The starting design is a helical, 94-residue minibinder against a DNA-binding helix-turn-helix protein from Veillonella sp. CAG:933.

Target sequence, possibly a single domain: MDIRKYTSTKIKEYRKQRGLTQKELGDLVGVKHNTISGYENGTNEPEQDILFKIASALHISINELFPETKISFLIMALIFQNV

Starting design: SEEEFKRTMREVLREDPKLAELFRRVAGRIPGVSEEEVFDVFARFLLKLFELEGVPVTLAAVARELWVLLSALDKMSDEELGEKYEFIKRIADQ

The binder's fourth helix runs along the target from Q48 and F52, past a polar stretch around N63 and T69, to a hydrophobic helix bearing I71, I75, I79 and F80. Binder helices 3 and 5 also meet that helix, while binder residues 15, 16 and 18 sit near target F52, I60 and S61.

All structures and effects here are computed, not measured, with each effect judged by comparing predicted interfaces. Every step mutates the current lead, the best binder so far.

## Step 1: K6E, L59E

Q: K6 has no steady target contact, while L59 rests against target Q48 and F52. What if both become glutamate?

A: Binding is predicted to weaken, and the model cannot place the binder reliably. A charge beside the target's aromatic F52 is the likelier cause.

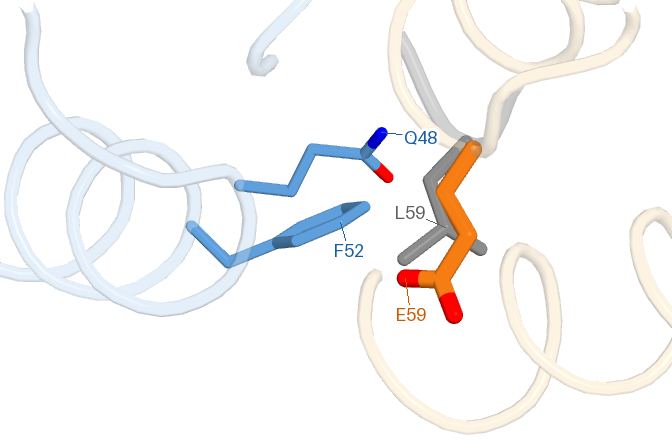
L59E beside target Q48 and F52, with the old side chain gray, the new one orange and target residues blue. Dashes in these pictures mark polar contacts in a single prediction; a bond that most other predictions lack is treated as absent in the text.

## Step 2: L59H, E65I

Q: E65 hydrogen-bonds to target T69 and S72 and touches I71. How does isoleucine fare there, with histidine replacing L59?

A: By the model, this variant is less likely to bind, and its placement is uncertain. Isoleucine cannot make glutamate's side-chain hydrogen bonds, though either mutation could be responsible.

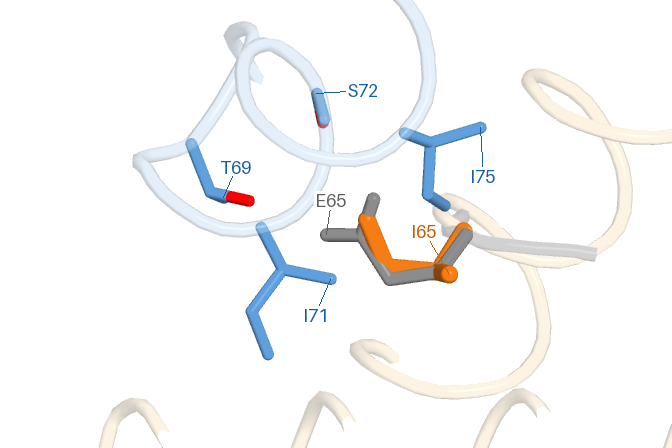
E65I overlaid on the earlier pose, near target T69, I71 and S72.

## Step 3: K18P, A60V, A72P

Q: K18 bonds to target H59's backbone and touches I60. A60 meets target Q48 and F66, and A72 meets target F80. What do two prolines and a valine do?

A: They are predicted to strengthen binding greatly, and all three carry forward. P18 touches target S61, V60 keeps its backbone bond to target Q48 while adding packing there, and P72 stays against target F80. Binder E53 gains a salt bridge to target K70. Valine may fill space better and the prolines may stiffen the backbone, but their contributions cannot be separated.

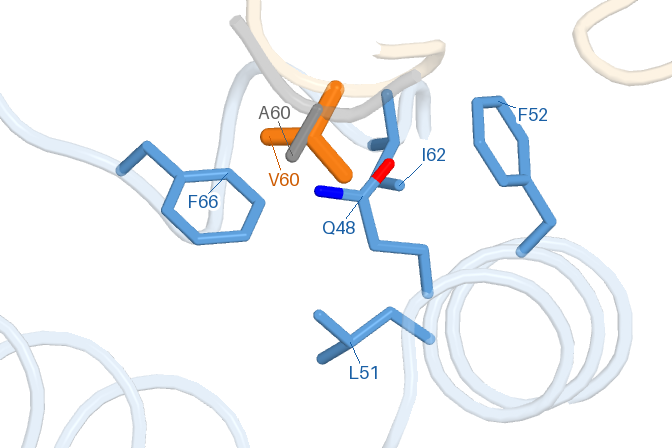
A60V among target Q48, F52, I62 and F66.

## Step 4: F45H, L59F, V60T

Q: F45 lies against target L78 and I79, L59 against target F52, and V60 against target Q48 and F66. What happens when all three change?

A: The model finds binding far less likely and settles on no clear arrangement. Threonine's hydroxyl or phenylalanine's bulk may suit the patch around target F52 poorly.

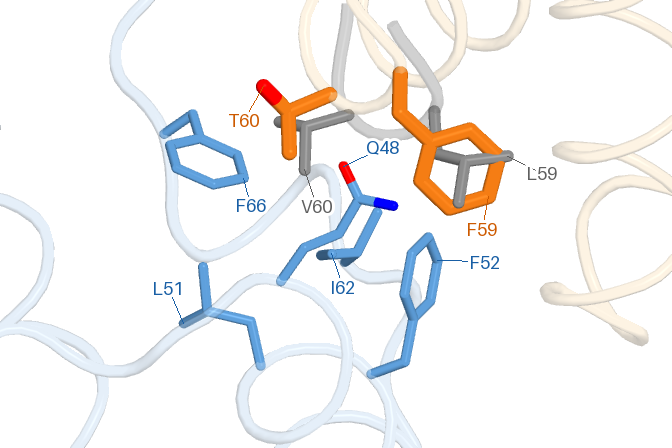
V60T and L59F near target Q48, F52 and F66.

## Step 5: V12M, F45R

Q: V12 makes no lasting target contact. What if it becomes methionine while arginine replaces F45 beside target L78 and I79?

A: Predicted binding is about unchanged, so the current lead stays. R45 still reaches target L78, suggesting this position does not require a ring.

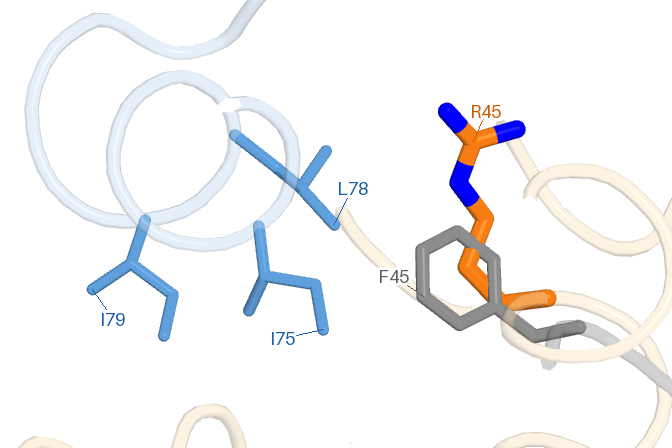
F45R beside target I75, L78 and I79.

## Step 6: V60P, E65S, L69N

Q: V60's backbone bonds to target Q48, E65 bonds to target T69 and S72, and L69 touches target I75 and F80. How do proline, serine and asparagine compare?

A: Much weaker binding is predicted, with no dependable pose. Each could contribute: proline lacks a backbone NH, serine has little reach, and asparagine is polar.

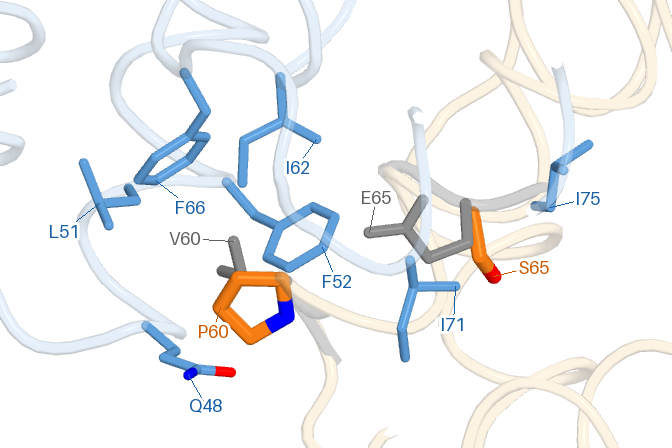
V60P and E65S overlaid on the earlier pose, near target Q48, F66 and I71.

## Step 7: V60E, P72K

Q: V60 and P72 lean on target F66 and F80, respectively. What does charging both positions do?

A: It makes binding far less likely, by the model, and leaves the docking unresolved. Those aromatic surfaces probably prefer nonpolar partners.

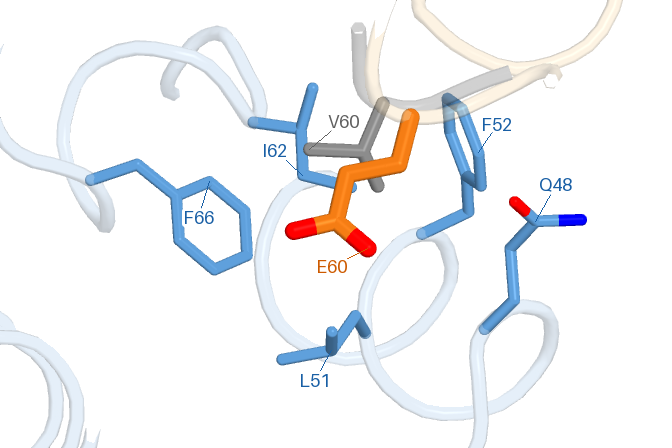
V60E near target Q48, I62 and F66.

## Step 8: E65D, W67F

Q: E65 bonds to target T69 and S72, and W67 covers target S61 and N63. How do smaller relatives fare?

A: The pair is predicted to weaken binding. D65 keeps the hydrogen bonds but no longer packs against target S72, F67 loses target S61, and the bridge to target K70 disappears. Reach may matter alongside chemistry.

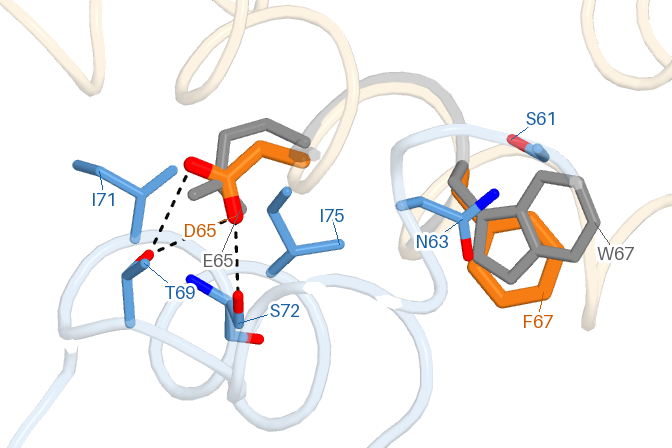
E65D and W67F with target S61, N63, T69 and S72.

## Step 9: E65K, K84N

Q: K84 bonds to target I79's backbone. What if it becomes asparagine while E65, beside target T69 and S72, reverses charge?

A: Modelled binding weakens. K65 only grazes target I75, N84 has no stable contact, and binder L49 and F50 leave target I71. The lost hydrogen bonds may have held these helices together.

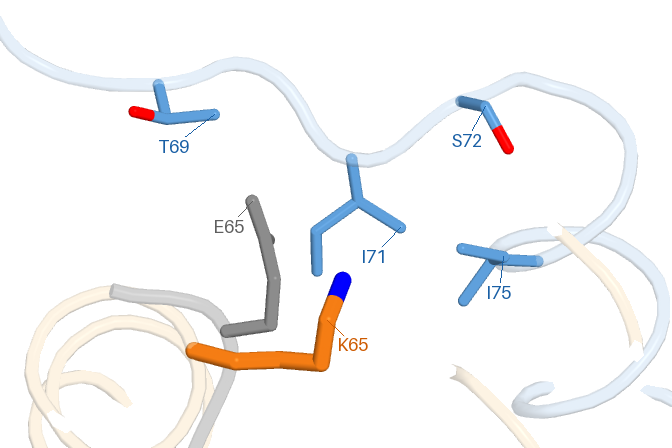
E65K near target T69, S72 and I75.

## Step 10: F50L, V55N, L59F

Q: F50 and V55 both touch target I71, and L59 touches target F52. What follows from replacing all three?

A: The variant is far less likely to bind, by the model, which offers no trustworthy pose. Disturbing the nonpolar cover over target I71 is one plausible cause, and crowding at binder position 59 is another.

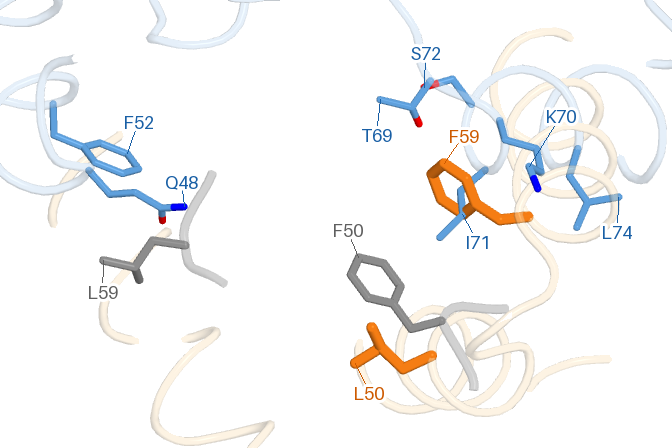
L59F and F50L overlaid on the earlier pose, near target F52 and I71.

## Step 11: L49F, E65N, L69A

Q: L49 and L69 share target I75, while E65 bonds to target T69 and S72. What if the first grows and the others shrink?

A: Predicted binding weakens sharply. F49 adds contact with target L78, but N65 loses the bond to target T69 and A69 merely brushes target I75 and I79. The losses apparently outweigh the added packing.

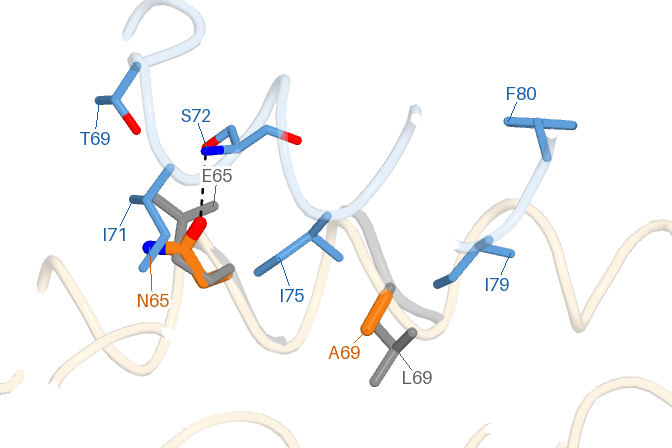
E65N and L69A with target T69, S72, I75 and I79.

## Step 12: D16N, W67F

Q: D16 hydrogen-bonds to target S61 and the backbone of I62, and W67 also touches target S61. How do asparagine and phenylalanine do here?

A: The model makes binding much less likely and gives no firm placement. W67F also appears in step 8's milder decline, hinting that D16's charged hydrogen-bond acceptor matters.

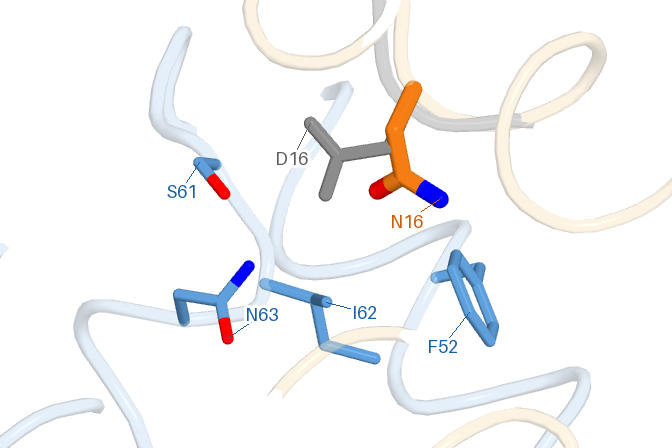
D16N overlaid on the earlier pose, near target S61 and I62.

## Step 13: E15R, P31K

Q: E15 rests on target F52, while loop residue P31 has no steady target partner. What do two positive side chains bring?

A: They are predicted to strengthen binding, and both join the current lead. R15 keeps the contact with target F52 and forms a salt bridge to target D49. K31 makes no steady contact, so the bridge is the likelier explanation, though it is not tested alone.

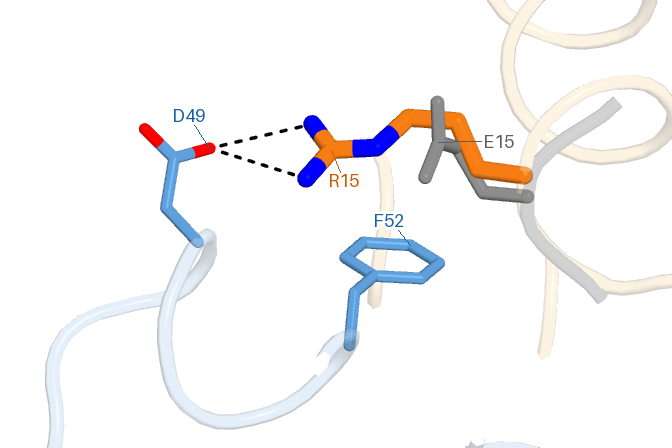
E15R beside target D49 and F52.

## Step 14: R64E, L73F

Q: R64 bonds to target N63 and the backbone of P67, and lies against target F66 and E68. L73 skims target I79. What if they become glutamate and phenylalanine?

A: Binding becomes less likely, by the model. E64 makes only glancing contacts, and F73 has no steady one. Lost hydrogen bonds and repulsion from target E68 could explain it.

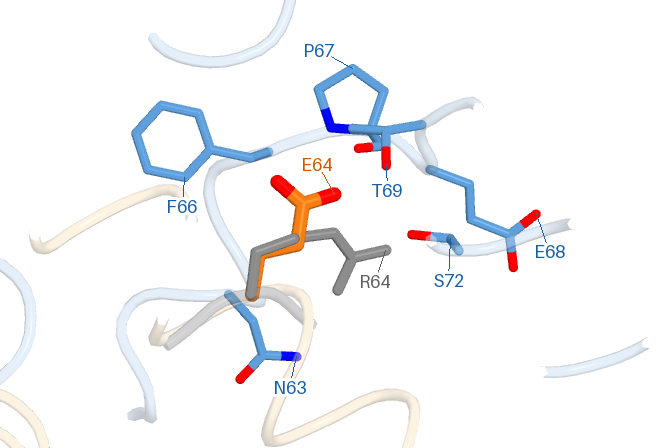
R64E near target N63, P67 and E68.

## Step 15: V60K, W67K

Q: V60 sits against target Q48 and F66, and W67 against target S61 and N63. How does lysine fare at both?

A: The prediction is weaker binding. K60 retains valine's contacts, but K67 loses target S61. The cost may lie in the missing ring or in placing a charge beside target F66.

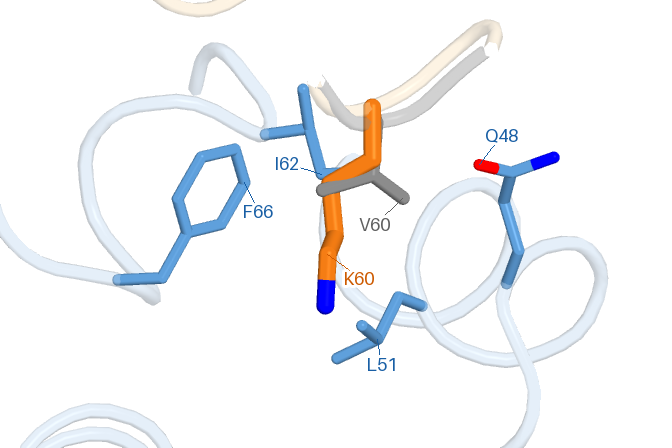
V60K among target Q48, I62 and F66.

## Step 16: V60L, L69F

Q: V60 touches target Q48 and F66, and L69 touches target I75. What do larger hydrophobic residues do?

A: They are predicted to weaken binding greatly. Both keep their partners and L60 adds target I62, so local contacts do not explain the drop. Binder L49 and R64 lose packing on target I71 and N63, respectively, perhaps because extra bulk shifts the fit.

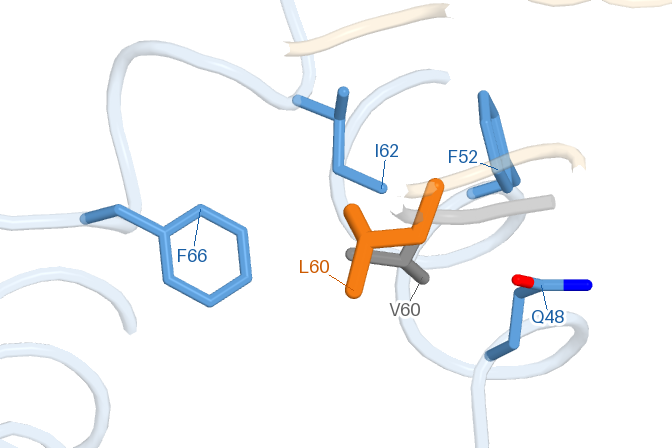
V60L among target Q48, F52, I62 and F66.

## What this target wants

The best design comes from step 13 and carries E15R, K18P, P31K, A60V and A72P. By the model, it is far more likely to bind than the start, and its interface is confidently predicted.

Final design: SEEEFKRTMREVLRRDPPLAELFRRVAGRIKGVSEEEVFDVFARFLLKLFELEGVPVTLVAVARELWVLLSPLDKMSDEELGEKYEFIKRIADQ

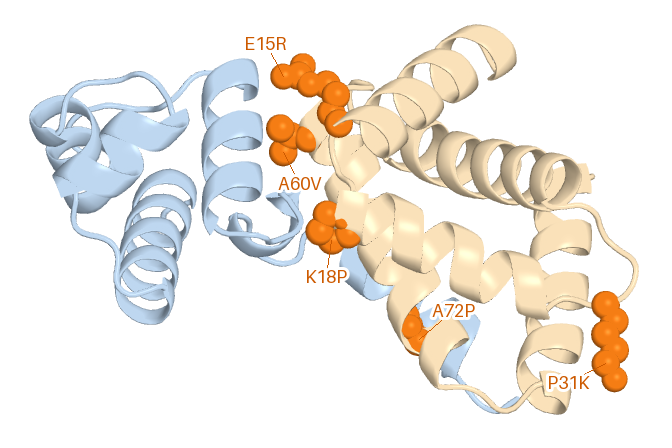
The final complex, with the target pale blue, the binder pale orange and mutated side chains as orange spheres.

The predictions favor nonpolar cover at both ends of the site. Binder L59 and V60 meet target F52 and F66. At the other end, binder L49, F50, V55, V68 and L69 cover target I71 and I75, while binder P72 and M76 meet target F80.

They also favor matched polar partners: aspartate at 16 for target S61 and the I62 backbone, arginine at 64 for target N63, and glutamate at 65 for target T69 and S72. Binder W67 spans target S61 and N63, and binder R15 and E53 pair with target D49 and K70.

Because mutations come in groups, these preferences are inferences. Binder position 45 appears tolerant, but the predictions argue against charged or polar residues at 59 and 60, extra bulk at 60 and 69 together, and replacing D16, R64, E65 or W67, even with close relatives.